# Tuning a minibinder against an archaeal CoA-binding protein

The target, a CoA-binding protein from Archaea: MRIAIIGASKNREKFSNKAVRAYKENHHVVFPVNPNEREIEGLACYNSVFEIPLDIDAASIYLPPALGIKVADDIIKKKIKKVYLNPGSESDEIIRKLKKKRIQVLQECSIKAIGIDPEKYK

The starting binder, 70 residues long: DEELSDEELARRLRPILRSVAASGNLEEMVNVFREFAEKTGRDAEEMARRFRHFIQPRFSLREILRELRQ

Folding the sequences together gives this model.
């Protein structure tokens, strides 16, 4: 699966960094998205999900709701059909906006969604 | 899209190949070459040979070429 990790971090203590490592190690193609970084965990980091020059199967959001709603437009433009809203990123507004465009919204930890325990990653 | 210079193609494809190699997903590596070849009007096998140094540390060029020929 091709997955964008939106709000990815260089900080290995953050779940958004653990998500990059977990998906990569489980044979998924990972695209970190963070406009403040060039590279995360050896992978090129993109300014926005829209700038990734491939079709993307899913996005995992690690942003507070105020920032997440801005990214929802990019997800819609990219025609991503599946979005993980990790704990702390949820809001009624982003959920309604995505569901209106027939995007599957999963309100859960995206690391646990692939059967991985986040505490496995330091 | 279809009018990328060789330099621009390399700039776009290189970080993608690093991500796919990091995944260990052979099928995705083959799909990336097919997708870019189709979008740019280029030969997928020539692209795989040109970028072989990103393929070979993780995948055999031979197995990529075999899959592209199917």
């Amino acid at each position: 699966m091709r997955i964008a990790i939106i709000g990815a971090s260089k900080n290995r203590e953050k779940f958004s960094n653990k998500a990059v490592r977990a998906y990569k190690e489980n044979h998924h193609v990972v695209f970190p998205v963070n406009p403040n970084e060039r590279e995360i965990e050896g992978l090129a980091c993109y300014n926005s999900v829209f700038e990734i020059p491939l079709d993307i199967d899913a996005a995992s959001i690690y942003l507070p709701p105020a920032l997440g709603i801005k990214v929802a437009d990019d997800i819609i433009k990219k025609k991503i059909k599946k979005v993980y809203l990790n704990p702390g990123s949820e809001s009624d507004e982003i959920i309604r906006k995505l569901k209106k465009k027939r995007i599957q919204v999963l309100q859960e930890c995206s690391i646990k969604a692939i059967g991985i325990d986040p505490e496995k990653y330091k | 899209d279809e009018e990328l210079s060789d330099e621009e193609l390399a700039r776009r494809l290189r970080p993608i190949l690093r991500s796919v190699a990091a995944s260990g997903n052979l099928e995705e590596m083959v799909n990336v070459f097919r997708e870019f070849a189709e979008k740019t009007g280029r030969d997928a096998e020539e692209m795989a040979r040109r970028f072989r140094h990103f393929i070979q540390p993780r995948f055999s060029l031979r197995e990529i070429l075999r899959e592209l020929r199917q």

The site spans the target's R2 and V29–P32 in strands, K24 in a helix, and loop residues including H27, A44, P53, L54 and D55. The binder meets it mainly with helices 1 and 2. Every structure and outcome here is a computed prediction, untested by experiment. Each variant is built on the running best and compared with it.

## Around the target's R2 and H27

Should we expect E28Y to boost binding?

Result: No, the prediction is about unchanged. In helix 2, E28 forms a salt bridge with the target's R2 and rests against V29. Tyrosine keeps the V29 contact and trades the bridge for a hydrogen bond to the target's M1 backbone. Elsewhere, binder V32 reaches target L54 while binder N25 loses its hydrogen bond. The starting design stays.

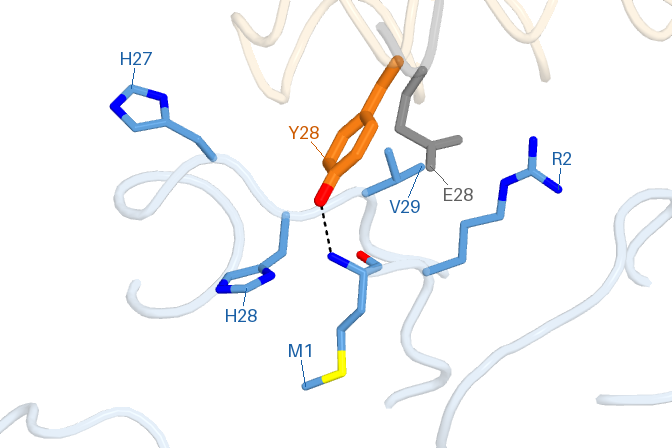
E28Y near target M1, R2 and V29, with the old side chain gray, the new one orange and target residues blue. Dashes in these pictures mark polar contacts in a single prediction; the text counts only contacts that most of the models share.

Does N25D render the binder less effective?

Result: Yes, it is predicted to bind less well. N25, in the loop between the two helices, hydrogen-bonds to the target's H27 backbone, and the variant has no reliable placement. Aspartate cannot donate a hydrogen bond as asparagine does, which may be the trouble.

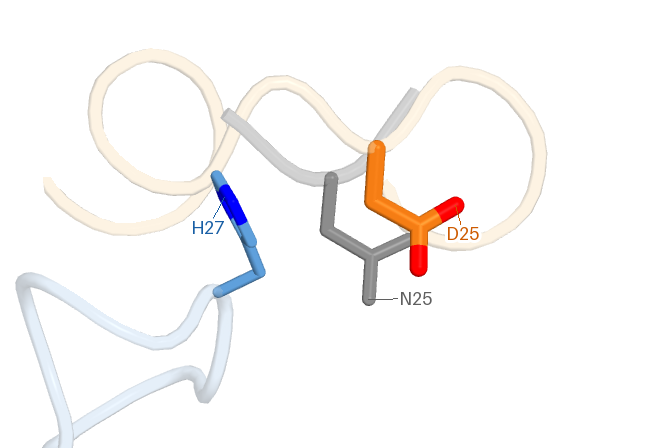
N25D beside target H27.

## Helix 1 and the P53–L54 patch

Say we engineer I16R into the binder. Gain, loss, or no real change?

Result: A large predicted loss. I16 in helix 1 lies against the target's P53 and L54, and with arginine the model finds no convincing complex. A long, charged side chain probably suits this nonpolar patch poorly.

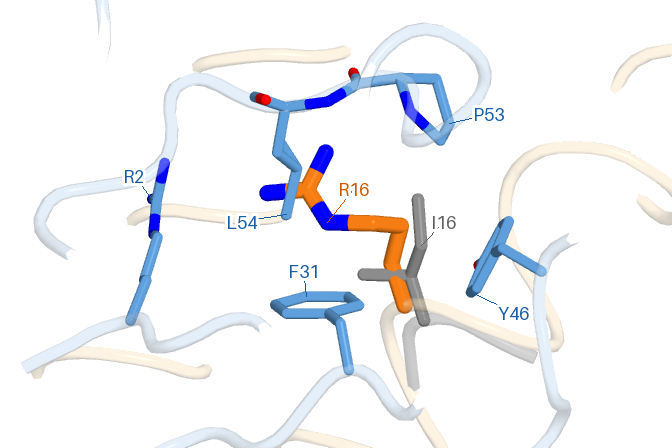
I16R laid onto the earlier design's pose, near target Y46, P53 and L54.

Where does I16H/R18N land relative to the running best?

Result: On par, as modelled. Histidine keeps target P53, gives up L54, and adds packing and a hydrogen bond with Y46. R18 only grazes target E39, G42 and L43, and asparagine makes no lasting contact. Binder V32 now meets L54 and binder K39 bonds to the P53 backbone, perhaps compensating. Neither swap is kept.

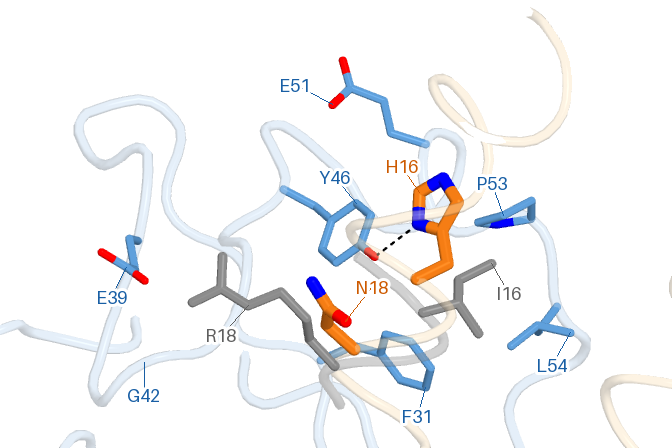
I16H/R18N with target E39, G42, Y46, P53 and L54.

## Along the target's strands

Should we expect N31D to boost binding?

Result: Yes, a boost is predicted. Position 31 in helix 2 only brushes the target's R2, before and after, though a negative charge near that arginine may help. The new contacts are on helix 1, where S19 hydrogen-bonds to the target's V30 backbone and leans on F31. N31D joins the running best.

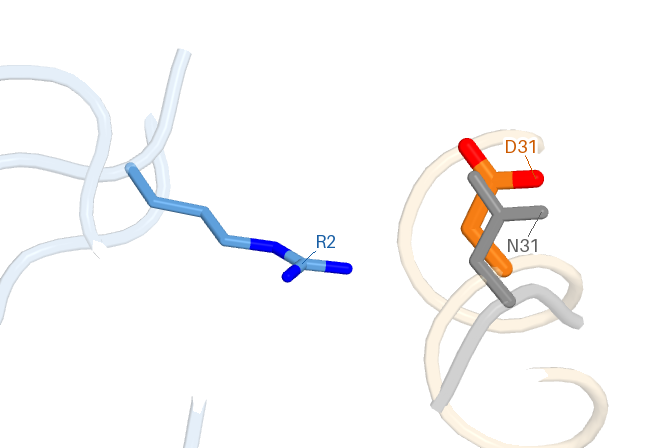
N31D near target R2.

Does P15R/A22L make the binder less effective?

Result: Yes, far less in the prediction, with no dependable pose. In helix 1, P15 skims the target's A44 and Y46, and A22 sits against K24. Both replacements are bulkier and could crowd the interface, but their effects cannot be separated.

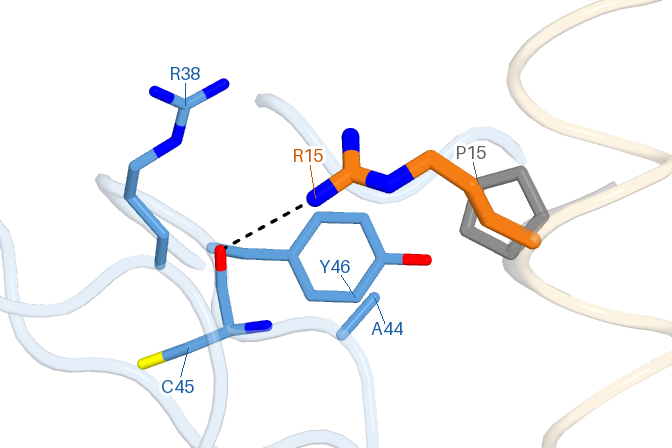
P15R with target R38, A44, C45 and Y46.

Suppose we introduce S23G/E28V. Gain, loss, or no real change?

Result: A large computed loss, and the docking becomes uncertain. S23 has a backbone hydrogen bond to the target's H27 and nestles against H27, H28 and V29. Glycine removes the side chain and may loosen the end of helix 1, while valine cannot pair with target R2. Either could be responsible.

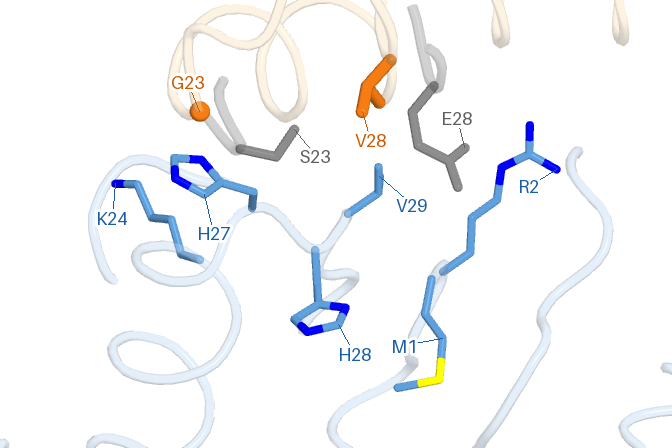
S23G/E28V among target R2, H27, H28 and V29.

Where does D31S land against the running best?

Result: Level with it in the prediction. Serine hydrogen-bonds to the target's R2, which aspartate hardly reaches. Binder E35 gains a bond to the target's D55 backbone, while S19 slips off target F31. A negative charge at 31 therefore seems dispensable, though D31 stays.

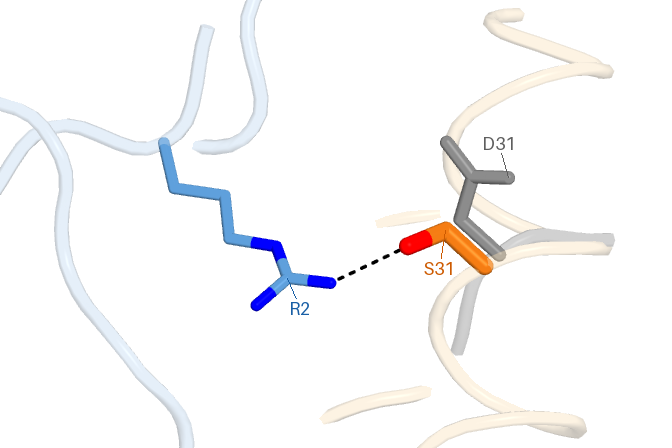
D31S next to target R2.

## Helix 2 across R2 and L54

Should we expect E28K/F36L to boost binding?

Result: No, expect a steep decline, with no trustworthy modelled complex. E28 lies near the target's like-charged D57, but lysine turns its salt bridge with R2 into a likely repulsion. Leucine also shrinks the helix 2 side chain covering target P53 and L54. The blame cannot be assigned to one swap.

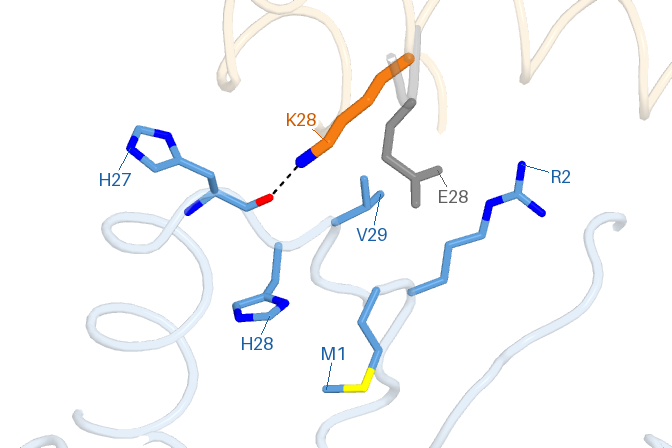
E28K near target M1, R2 and V29.

Does E28F render the binder less effective?

Result: Yes, much less by prediction, and its position on the target is unresolved. Phenylalanine cannot replace the salt bridge to target R2. The tolerated tyrosine differs only by a hydroxyl, suggesting that position 28 needs a polar anchor, although tyrosine was tried before N31D was added.

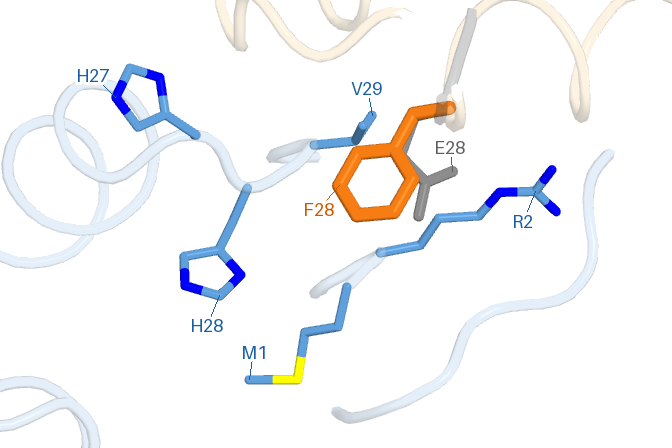
E28F facing target M1, R2 and V29.

Say we put in F36E. Gain, loss, or no real change?

Result: A large loss is predicted. The F36 ring covers the target's P53 and L54, which glutamate scarcely contacts, and binder R18 loses a hydrogen bond to the target's G42 backbone. As with I16R, a charge seems a poor replacement for nonpolar packing here.

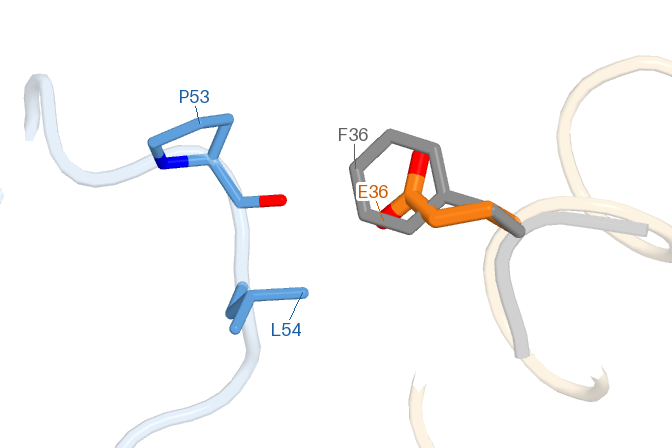
F36E beside target P53 and L54.

## The middle of helix 1 and the N-terminal end

Where does I16V/S19N land relative to the running best?

Result: Above it in predicted binding. Valine preserves the packing on target P53 and L54. Asparagine keeps serine's hydrogen bond to the target's V30 backbone, adds another to the A44 backbone, and shifts its packing from F31 to L43 and A44. Binder E35 also bonds to the target's D55 backbone. An amide bridging two stretches of backbone is a plausible benefit, but neither swap is tested alone. Both are carried forward.

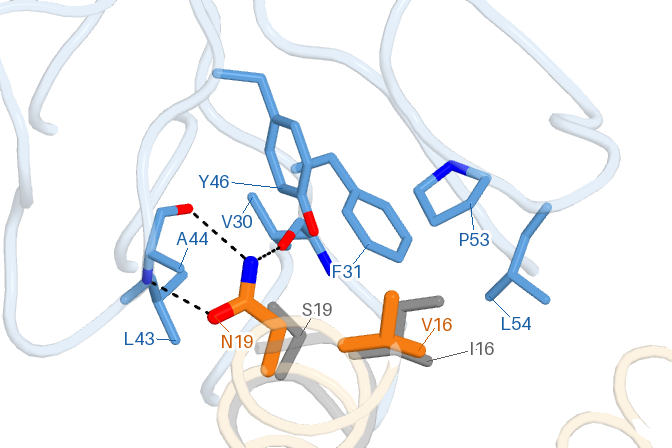
I16V/S19N with target V30, L43, A44, P53 and L54.

Should we expect E8Q to boost binding?

Result: No, expect no change in the computed binding. Neither side chain at this helix 1 position stays in contact with the target, so removing the charge probably matters little. E8 remains.

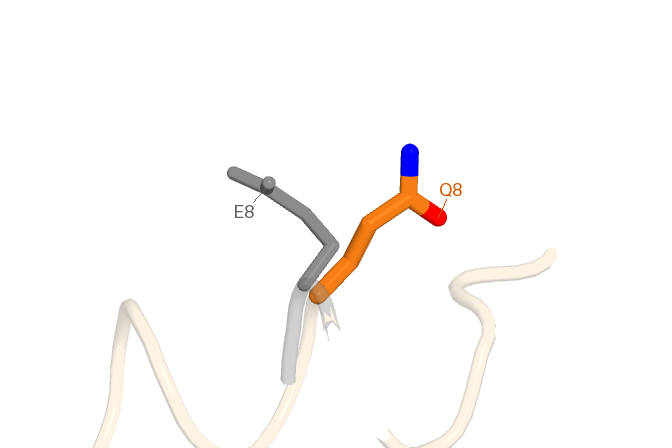
E8Q, with no target residue close enough to draw.

Does E2I make the binder less effective?

Result: No, it is predicted to be about equally effective. Position 2, in the binder's opening loop, has no regular target contact as glutamate or isoleucine. The swap is not kept.

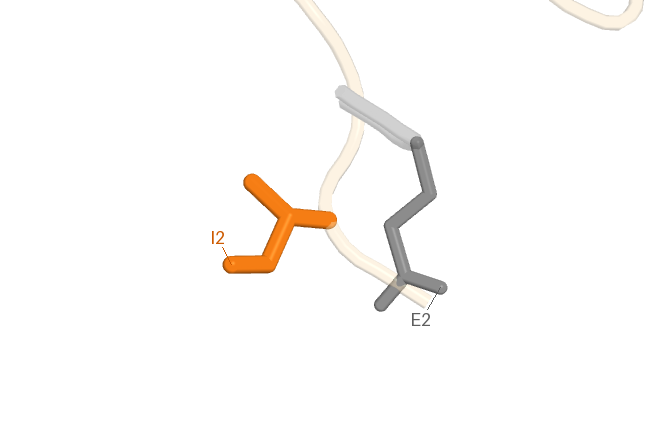
E2I, with no target residue near enough to show.

## Facing the target's 53–55 loop

Suppose we engineer in P15D/E35K/K39A. Gain, loss, or no real change?

Result: A predicted loss. In helix 2, E35 pairs with target R2, packs against L54 and D55, and bonds to the backbone of D55 despite their like charges. Lysine retains only the L54 contact, and alanine removes K39's salt bridge to D55. D15 now packs on target A44 and binder D31 pairs with R2, but binder N25 lets go of H27 and F36 of L54. The broken salt bridges may contribute, though no swap is isolated.

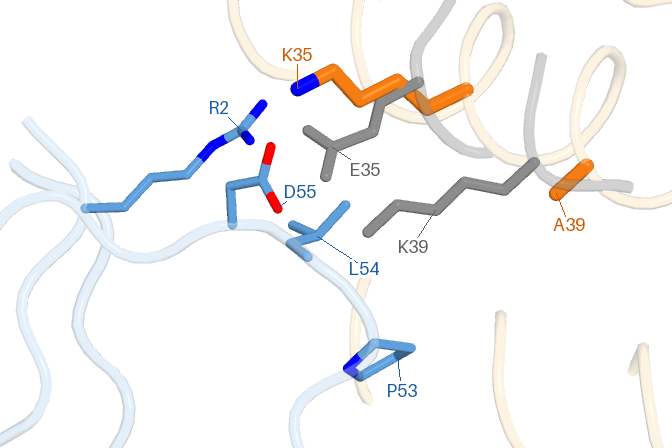
E35K/K39A near target R2, P53, L54 and D55.

Where does R12L/V32T/D43S land against the running best?

Result: Above it, as computed. Position 12 in helix 1 still just grazes target P53, threonine in helix 2 rests on L54 as valine does, and loop position 43 stays clear of the target. The only addition is binder N19 meeting target F31, so the contacts explain little. All three swaps join the running best.

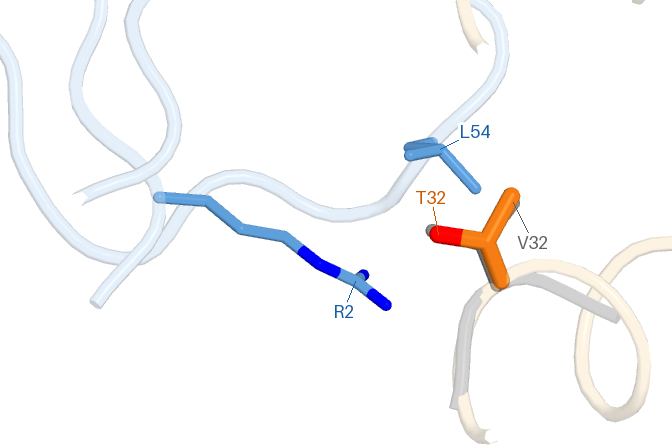
V32T with target R2 and L54.

## Near the target's E39 and V29, and away from the site

Should we expect R18Y/V20A to boost binding?

Result: No, a decline is predicted. R18 now packs against the target's E39 and forms a salt bridge with it, whereas tyrosine keeps only the hydrogen bond to the G42 backbone. Alanine still touches target V29, with less surface than valine. Binder N19 loses target F31, while E28 gains M1 and N25 packs on H27. Either swap could cause the decline, and the earlier, tolerated R18N pairing replaced an arginine that was hardly engaged.

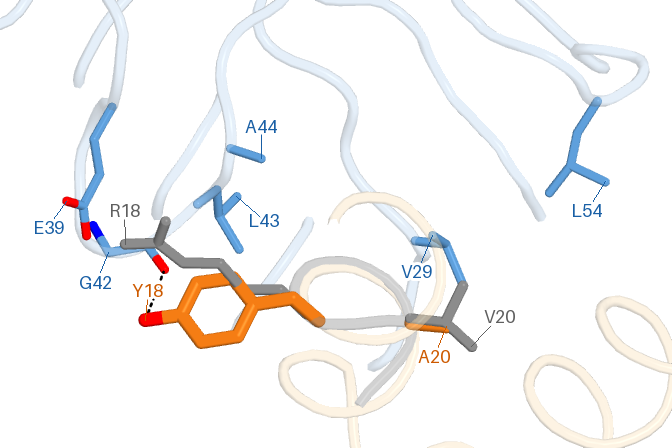
R18Y/V20A with target V29, E39 and G42.

Does L26F render the binder less effective?

Result: No, it is predicted to be more effective. Neither side chain at this helix 2 position holds a target contact, and binder N19 even loses target F31. The ring might steady the binder's own fold, but the contacts offer no explanation. L26F is carried forward.

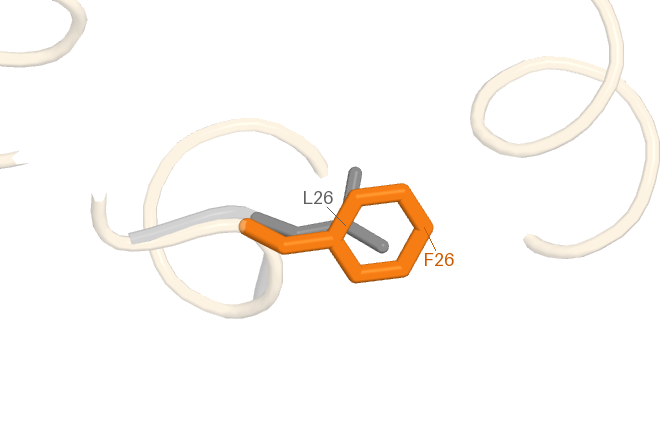
L26F, with no target residue close enough to draw.

Say we introduce E28Q/R66E. Gain, loss, or no real change?

Result: No real change is predicted. Glutamine replaces the salt bridge to target R2 with a hydrogen bond, keeps the V29 packing, and removes the like charge near D57. Position 66 in helix 4 stays off the target. This fits a need for hydrogen bonding more than charge at 28. Neither swap is kept.

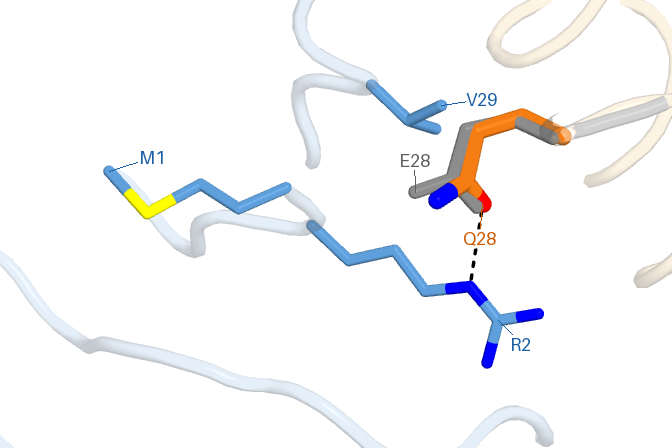
E28Q near target M1, R2 and V29.

## What this target wants

The best design overall carries R12L/I16V/S19N/L26F/N31D/V32T/D43S. It has a confidently modelled interface and is predicted to bind far better than the start.

Its sequence: DEELSDEELARLLRPVLRNVAASGNFEEMVDTFREFAEKTGRSAEEMARRFRHFIQPRFSLREILRELRQ

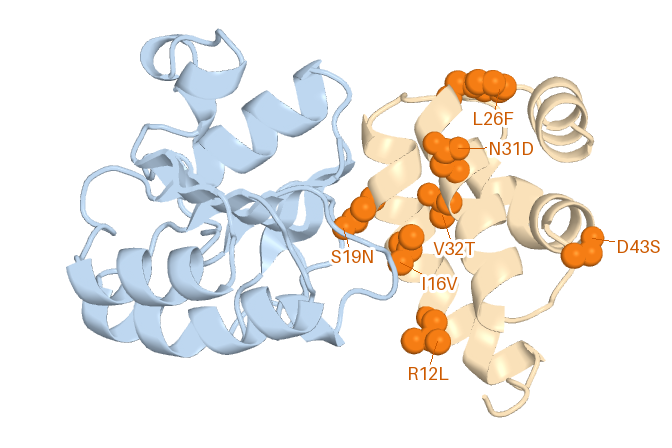
The final complex, with the target pale blue, the binder pale orange and side chains that differ from the start as orange spheres.

The predictions favor uncharged cover for the target's P53 and L54: valine or isoleucine at binder position 16 and phenylalanine at 36, with T32 alongside. Arginine at 16 and glutamate at 36 are both heavily penalized.

Around the target's R2, they favor glutamate at 35 and a hydrogen-bonding side chain at 28, where glutamate, glutamine and tyrosine fare comparably and phenylalanine does poorly. Aspartate or serine suits 31. Variants that put lysine at 28 or 35 fall behind, though always alongside other swaps.

The target's backbone supplies further anchors, with binder N19 bonding to V30 and A44, and S23 and N25 to H27. Aspartate at 25 is disfavored. Binder R18 and K39 add salt bridges to target E39 and D55, while V20 and A22 rest on target V29 and K24. The paired swaps suggest caution about adding bulk at 15 and 22, or trimming 20 and 23.